# Binding a KTSC domain with an antibody Fv

The surface covered by this antibody is a patch of strands and neighboring loops, mixing aromatic and acidic side chains. It belongs to a KTSC domain-containing protein from Alphaproteobacteria. All structures and binding effects here are inferred by computation, not observed.

Target: MVWLDSEAIARAEYDGEDATLFIWFRGNERPYAYYAVPEEIFHALCEAESKGRFVQEHIIDRYQYAPP

Starting Fv: VH: EVQLVESGGGLVQPDGSLRLSCAVSGYSDFSKLALNWIRQAPGKGLEWVASVTMASILYYNPSVKGRITISRDDSKNTFYLQMNSLRAEDTAVYYCARNYGAGRGLAMDVWGQGTLVTVSS VL: DIQLTQSPSSLSASVGDRVTITCRASQSISRHGLEYLNWYQQKPGKAPKLLIYAADNLESGVPSRFSGSGSGTDFTLTISSLQPEDFATYYCQQYKPLRLTFGQGTKVEIK

Here is the predicted structure of the unmutated complex.
């Protein structure tokens, strides 16, 4: 599991058709894919003051995923 | 070692109901287990039926829409598949299979032995 | 729905042969370099067994003669030197969220 802080997230993208949240961590050219994530979680991530902390608290260990 | 054991299969009349069980052992946190039901009609291929994710989100094959419900009972470490309004095309061996969430996507790495459901007139 | 078509539907081969099985998706099952495809082996009367996940990752304990490749809509399972225990039916499976589907299967038989 990747350790995160506010500078660790380079990009996020949500696919509403598949409910898949893609997260690019800094230094990775390929994303993690988190499956079956409610769209509300993506919107909350976009609005979070610390995106790294949000991912650690609300996404890590909560959704199945594929690594880059 | 994680083991999955299906039970509850048998002979049932058309339009009848049946509840299948998937008992889980050897897993330390049942509440975070992701599970899939997969069926296989005699001599045929594999068909996905229903899933429950680690976040307890439920997904169903459209072909079983409104007739099948997946559920869980954490006090018994068991998943259930409630099947109603059964039809001949529901005749199959039913497998439960887990997803392991440690970076393998939705790969099903542990399967039960299967339980046979026969729907006959 | 995403349909998976395997080719061939069946084949006969000898021990030691190189076997290639293809799986074609009706639409792309790749996104951002991720391949949403798994391969399973099934012997008569047994549950399927995971061989390869995410197109080309060998599951622990699976012999190295098995390999997977492909992206987009076209995927391949290869057995480099067929062994007696490899005579089975092989299934590809896509796993886009909400819509898991399997190919129709490829039966590999002794010649």
């Amino acid at each position: 599991m990747v350790w995160l802080d506010s500078e660790a997230i380079a990009r996020a993208e949500y696919d509403g058709e598949d409910a898949t949240l893609f997260i690019w961590f800094r230094g990775n050219e390929r994303p993690y894919a988190y499956y079956a994530v409610p769209e509300e979680i993506f919107h909350a991530l976009c609005e979070a003051e610390s995106k790294g902390r949000f991912v650690q608290e609300h996404i890590i260990d909560r959704y199945q995923y594929a690594p880059p | 070692e994680v083991q999955l054991v299906e039970s509850g299969g048998g002979l049932v009349q058309p339009d009848g109901s049946l509840r299948l069980s998937c008992a889980v052992s050897g897993y330390s946190d049942f509440s975070k287990l992701a599970l899939n039901w997969i069926r296989q009609a005699p001599g045929k291929g594999l068909e996905w039926v229903a899933s429950v994710t680690m976040a307890s989100i439920l997904y169903y094959n459209p072909s079983v829409k409104g007739r099948i419900t997946i559920s869980r009972d954490d006090s018994k470490n068991t998943f259930y598949l409630q099947m109603n309004s059964l039809r001949a095309e529901d005749t199959a061996v039913y497998y439960c299979a887990r997803n392991y969430g440690a970076g393998r996507g939705l790969a099903m790495d542990v399967w039960g032995q299967g339980t046979l459901v026969t729907v006959s007139s | 729905d995403i349909q998976l078509t395997q080719s061939p539907s069946s084949l006969s081969a000898s021990v030691g042969d190189r076997v290639t099985i293809t799986c074609r998706a009706s639409q792309s099952i790749s996104r951002h370099g991720l391949e949403y495809l798994n391969w399973y082996q099934q012997k008569p009367g047994k549950a399927p067994k995971l061989l390869i996940y995410a197109a080309d990752n060998l599951e622990s304990g699976v012999p190295s003669r098995f390999s997977g490749s492909g992206s987009g809509t076209d995927f391949t399972l290869t057995i480099s030197s067929l062994q007696p225990e490899d005579f089975a039916t092989y299934y590809c499976q896509q796993y886009k969220p909400l819509r898991l589907t399997f190919g129709q299967g490829t039966k590999v038989e002794i010649k």

Numbering runs sequentially along each chain, not by an antibody scheme. Each design is compared with the parent sequence, the best one so far.

## Light Tyr36Asp

Light Tyr36, in CDR-L1, rests against target Tyr35. Its replacement by aspartate is predicted to be highly favorable, and this design becomes the parent sequence.

Asp36 keeps the contact and adds a hydrogen bond, while light Arg31 gains one to target Thr20. A short carboxylate probably suits the target's phenolic hydroxyl better than another bulky ring does.

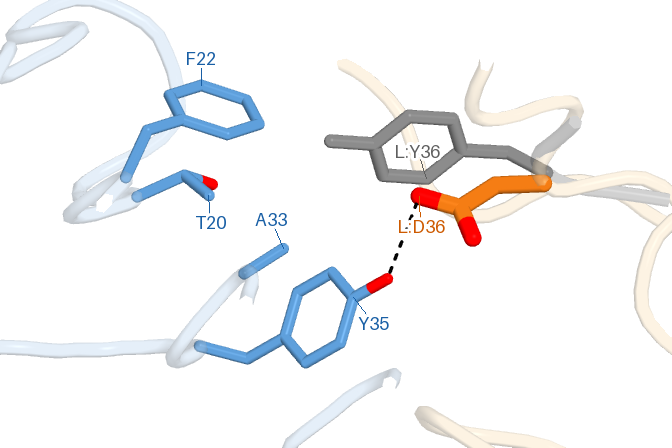
Light Tyr36Asp near target Phe22 and Tyr35, with the old side chain gray, the new one orange and target residues blue. Only one of the repeated predictions is pictured each time, with dashes for its possible hydrogen bonds; the discussion ignores those that don't recur across predictions.

## Light His32Tyr

Light His32 hydrogen-bonds to target Glu13 and lies against Phe22, Trp24 and Pro31. Should the binder carry tyrosine here, its predicted affinity holds steady, so the parent sequence stays.

Tyr32 loses Glu13 but covers the other residues, suggesting that either ring suits this nonpolar patch.

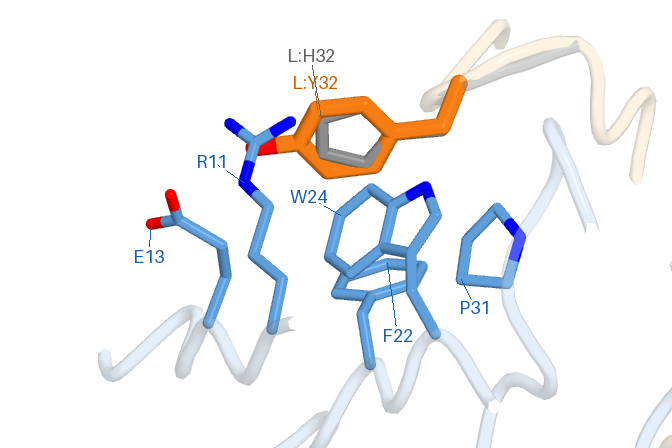
Light His32Tyr beside target Glu13, Phe22, Trp24 and Pro31.

## Light His32Tyr/Asp36Tyr

This design combines the same replacement with a reversal of light Asp36, the partner of target Tyr35. As a result, computed affinity decreases sharply, and the pair is dropped.

Tyr32 now reaches target Glu13, but Tyr36 makes no hydrogen bond to Tyr35. Since His32Tyr alone is neutral, losing the aspartate is the likely cause.

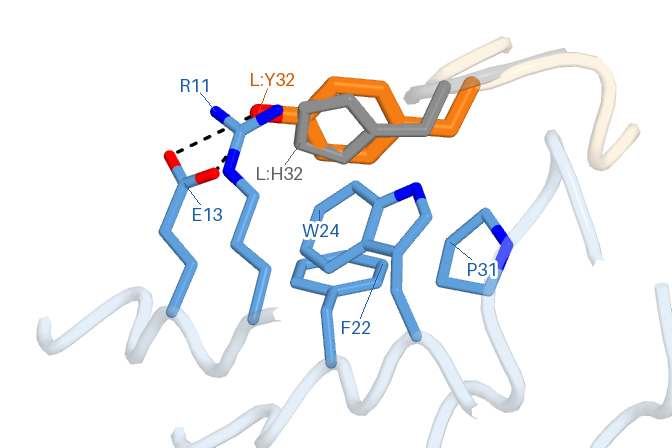
Light His32Tyr with target Glu13, Phe22, Trp24 and Pro31.

## Heavy Gly103Thr/Leu106Asn

In CDR-H3, Gly103 grazes target Tyr65 through Pro67, and Leu106 sits against target Tyr35 and Gln64. Per the model, these replacements probably lower affinity, and neither is kept.

Thr103 finds no lasting partner, and Asn106 only brushes Tyr35. Lost hydrophobic packing or a less flexible loop could be responsible.

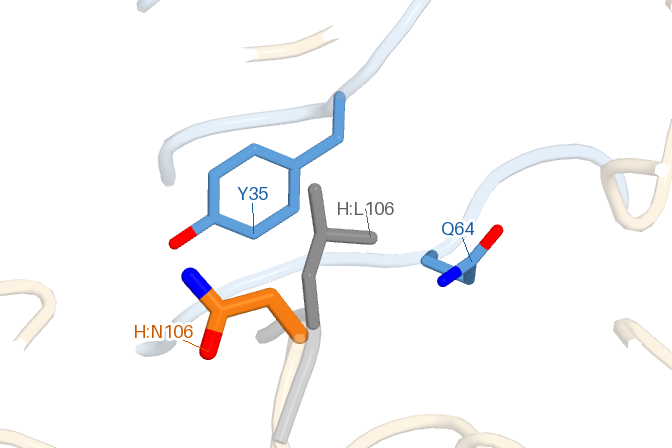
Heavy Leu106Asn near target Tyr35 and Gln64.

## Heavy Ala55Gln/Ile57Trp

In CDR-H2, Ala55 touches target Tyr63 and Ile57 touches target Pro38. Enlarging both has no appreciable predicted effect, and the parent sequence stands.

Gln55 adds a hydrogen bond to the backbone of target Arg62, while Trp57 still meets only Pro38. This edge seems to accept bulk without rewarding it.

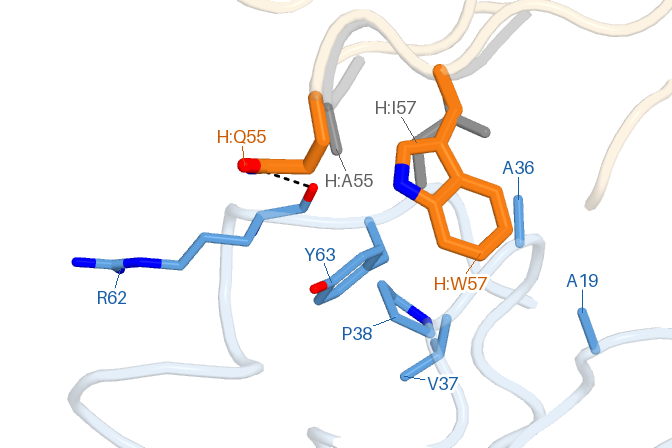
Heavy Ala55Gln/Ile57Trp near target Pro38, Arg62 and Tyr63.

## Light Leu34His/Pro97Lys

Light Leu34 contacts target Ala66, while Pro97, in CDR-L3, skims target Glu17 and Asp18. With both replacements, affinity is expected to rise, and this design becomes the parent sequence.

His34 extends its packing to target Phe22 and Ala33 and hydrogen-bonds to the Pro31 backbone. Lys97 forms salt bridges with Glu17 and Asp18. Either the polar ring or the complementary charge could explain the gain.

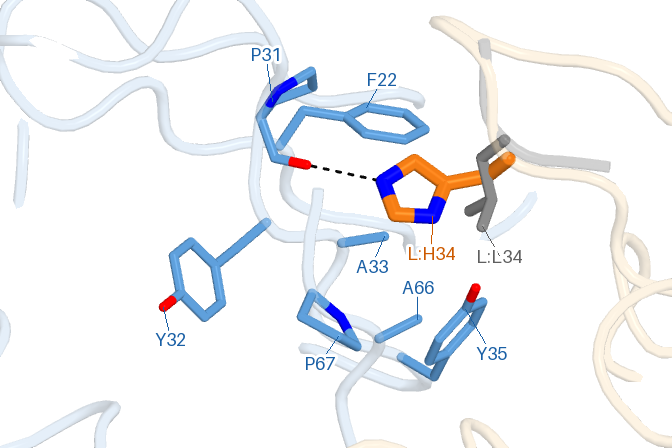
Light Leu34His among target Phe22, Pro31, Ala33 and Ala66.

## Heavy Met54Asn/Gly103Tyr

Heavy Met54 lies along target Arg62, Tyr63 and Gln64, and Gly103 is only loosely engaged. As a result of these replacements, modelled affinity decreases, so both are discarded.

Asn54 hydrogen-bonds to Gln64 but gives up the other residues, and Tyr103 meets target Tyr65. Methionine's broad packing may be worth more than these gains, or position 103 may resist bulk.

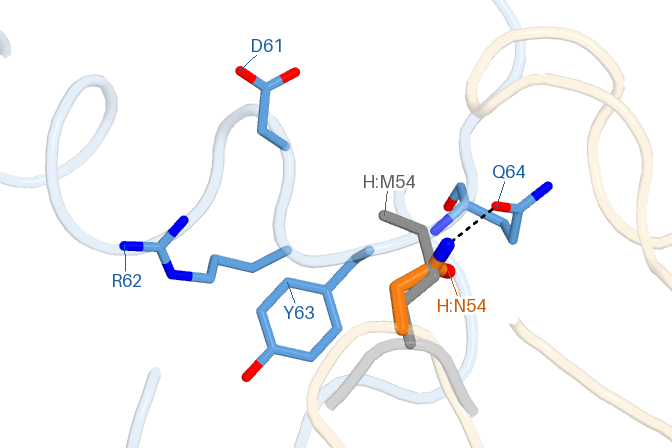
Heavy Met54Asn beside target Arg62, Tyr63 and Gln64.

## Heavy Tyr59Asp/Tyr100Lys

Heavy Tyr59 leans on target Ala36, whereas Tyr100 has no stable contact. Per the model, the pair probably leaves affinity unaltered, and it is not adopted.

Asp59 lets go of Ala36, and Lys100 merely approaches target Gln64. Both rings appear dispensable.

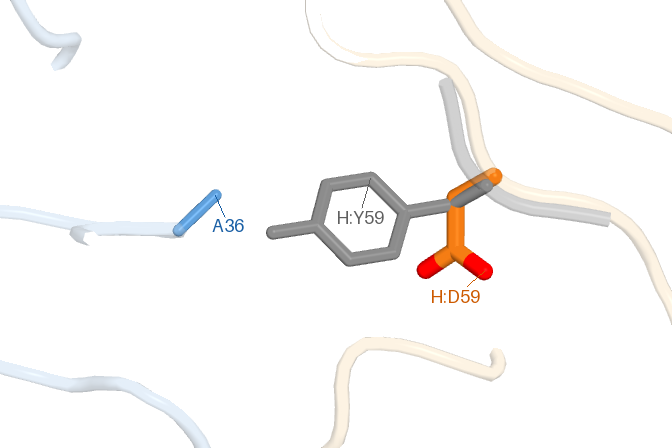
Heavy Tyr59Asp near target Ala36.

## Heavy Gly101Tyr/Gly103Ala

Heavy Gly101 makes no consistent contact, and Gly103 skirts target Tyr65 through Pro67. The predicted effect of replacing both is neutral, leaving the parent sequence in place.

Tyr101 finds no partner, while Ala103 settles against Tyr65 and Pro67. A methyl group seems tolerated at 103, though the larger residues tried there accompanied losses.

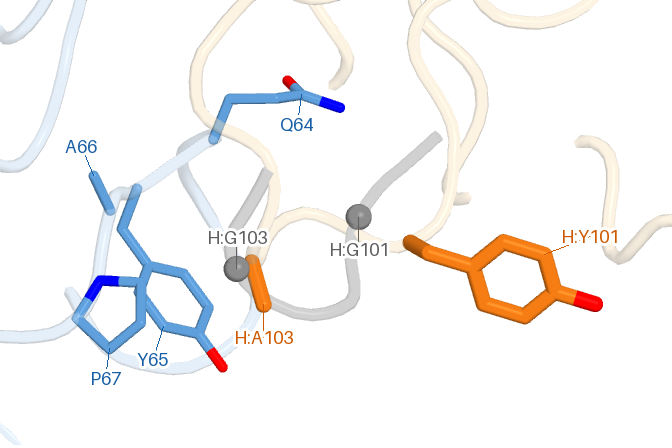
Heavy Gly101Tyr/Gly103Ala near target Gln64, Tyr65, Ala66 and Pro67.

## Light His34Asp/Asp36Leu

Light His34 nestles among target Phe22, Pro31, Ala33 and Ala66, and Asp36 bonds to target Tyr35. Should the binder carry both replacements, its predicted affinity falls steeply, and they are rejected.

The complex cannot be modelled reliably, so new contacts are unknown. Plausibly, a charge fits poorly in the nonpolar site at 34, and leucine cannot supply the hydrogen bond at 36.

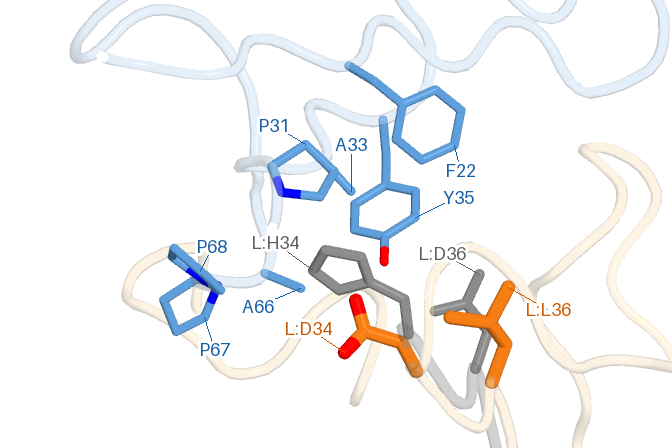
Light His34Asp/Asp36Leu with target Phe22, Pro31, Ala33, Tyr35 and Ala66.

## Light Asp36Leu/Tyr95Leu

Light Asp36 and Tyr95 both contact target Tyr35. With leucine at each, computed affinity decreases greatly, and the parent sequence is retained.

Leu36 touches Tyr35 without hydrogen bonding, and Leu95 disengages. Heavy Arg104 also loses its backbone bond to target Tyr65. This again points to a need for polarity at 36, although losing Tyr95 may contribute.

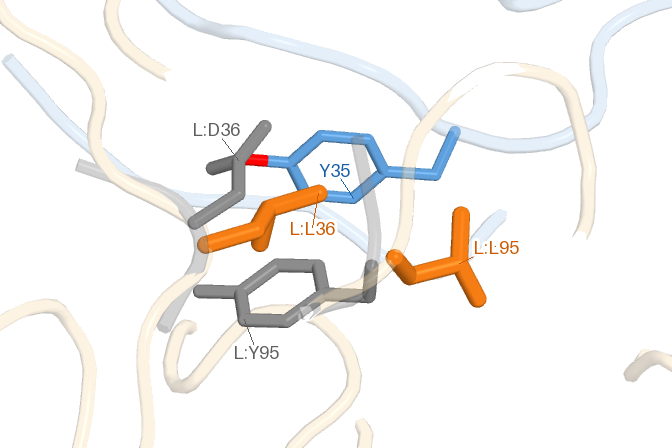
Light Asp36Leu/Tyr95Leu beside target Tyr35.

## Heavy Ile57Asp/light Lys97Ala

Heavy Ile57 meets target Pro38, and light Lys97 pairs with target Glu17 and Asp18. Per the model, affinity is probably unchanged by these replacements, which are not carried forward.

Asp57 still touches Pro38, but Ala97 forfeits the salt bridges. They may be too exposed to matter much, which hints, without proving it, that light His34 supplied the earlier gain.

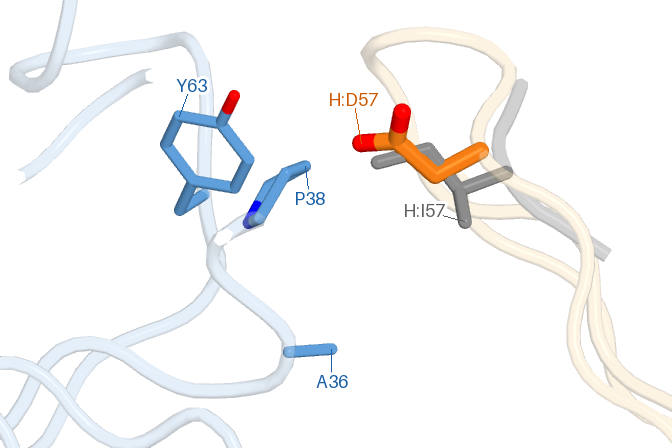
Heavy Ile57Asp near target Ala36, Pro38 and Tyr63.

## Heavy Asn99Asp/Ala102Tyr

Heavy Asn99 rests against target Gln64, and Ala102 hardly reaches target Tyr65. The pair is predicted to be favorable and enters the parent sequence.

Asp99 hydrogen-bonds to Gln64. Tyr102 lies against Tyr65 and target Asp61, hydrogen-bonding to the latter. Heavy Gly101 and Gly103 also gain backbone bonds to Tyr65. CDR-H3 is probably better seated, though the credit cannot be divided.

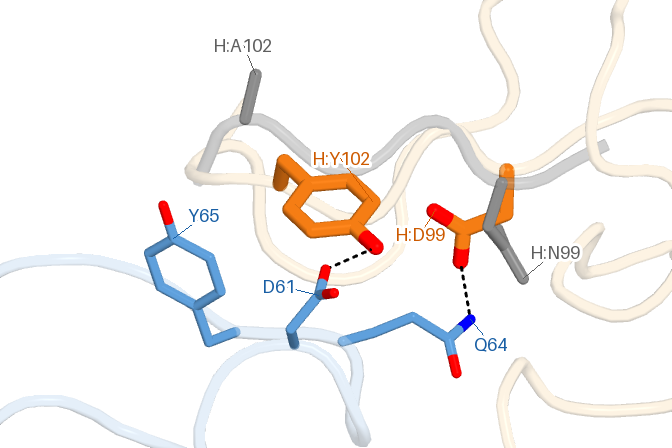
Heavy Asn99Asp/Ala102Tyr with target Asp61, Gln64 and Tyr65.

## Heavy Gly105Tyr/light Gly33Asp

Both glycines bind through their backbones, heavy Gly105 to target Tyr65 and light Gly33 to target Arg30. Should the binder carry these replacements, its affinity is expected to fall sharply, so the glycines stay.

No trustworthy bound arrangement emerges. A side chain at either position may crowd the interface or disfavor a backbone shape that glycine allows.

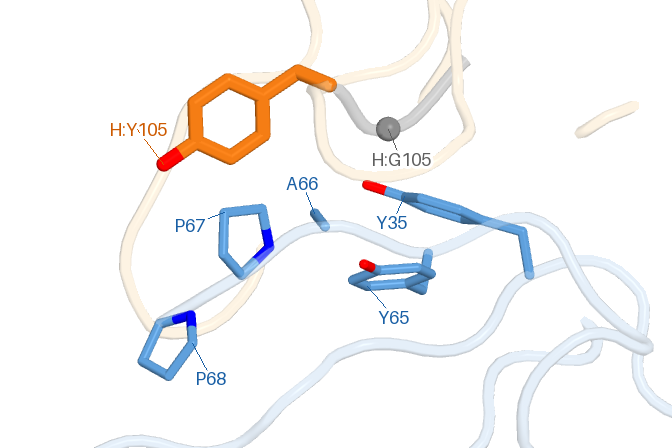
Heavy Gly105Tyr near target Tyr35, Tyr65, Ala66 and Pro67.

## Light His32Tyr

In the current parent sequence, light His32 still contacts target Glu13, Phe22, Trp24 and Pro31. With tyrosine in its place, predicted affinity holds, and histidine remains.

Tyr32 reproduces the packing and the hydrogen bond to Glu13, so the rings again appear interchangeable.

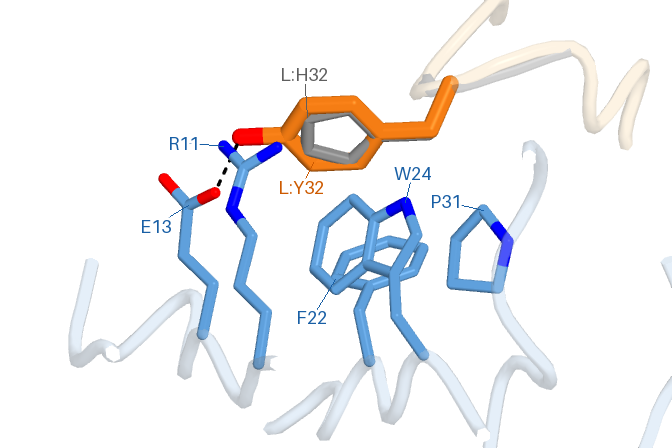
Light His32Tyr against target Glu13, Phe22, Trp24 and Pro31.

## What this target wants from a binder

The best design carries heavy Asn99Asp/Ala102Tyr and light Leu34His/Tyr36Asp/Pro97Lys. It is predicted to bind far better than the starting Fv, with a confidently modelled interface.

Final Fv: VH: EVQLVESGGGLVQPDGSLRLSCAVSGYSDFSKLALNWIRQAPGKGLEWVASVTMASILYYNPSVKGRITISRDDSKNTFYLQMNSLRAEDTAVYYCARDYGYGRGLAMDVWGQGTLVTVSS VL: DIQLTQSPSSLSASVGDRVTITCRASQSISRHGHEDLNWYQQKPGKAPKLLIYAADNLESGVPSRFSGSGSGTDFTLTISSLQPEDFATYYCQQYKKLRLTFGQGTKVEIK

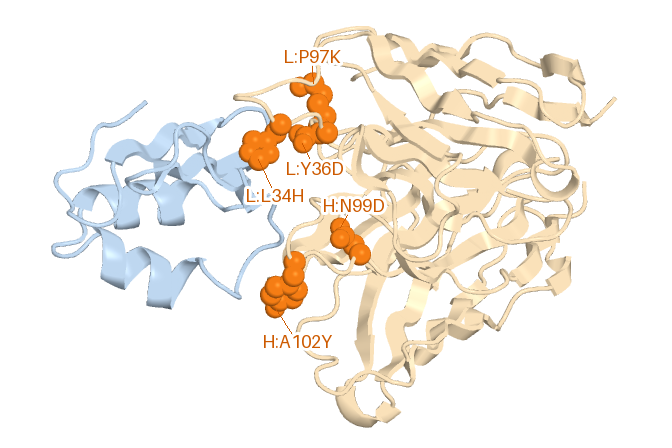
The final complex, with the target pale blue, the binder pale orange and side chains that differ from the start as orange spheres.

On the light chain, the predictions most clearly favor aspartate at 36, hydrogen-bonding to target Tyr35, with light Tyr95 alongside. They also favor rings around target Phe22: histidine or tyrosine at 32, and probably histidine at 34.

On the heavy chain, they favor Asp99 together with Tyr102, engaging target Gln64, Asp61 and Tyr65, and a CDR-H3 backbone that bonds to Tyr65. Hydrophobic side chains at 54 and 106 appear worth keeping. Heavy 55, 57, 59 and 100 and light 97 look permissive.

The predictions argue against tyrosine or leucine at light 36. On evidence from paired replacements only, they also disfavor an acid at light 34, anything larger than alanine at heavy 103, and replacing the glycines at heavy 105 and light 33.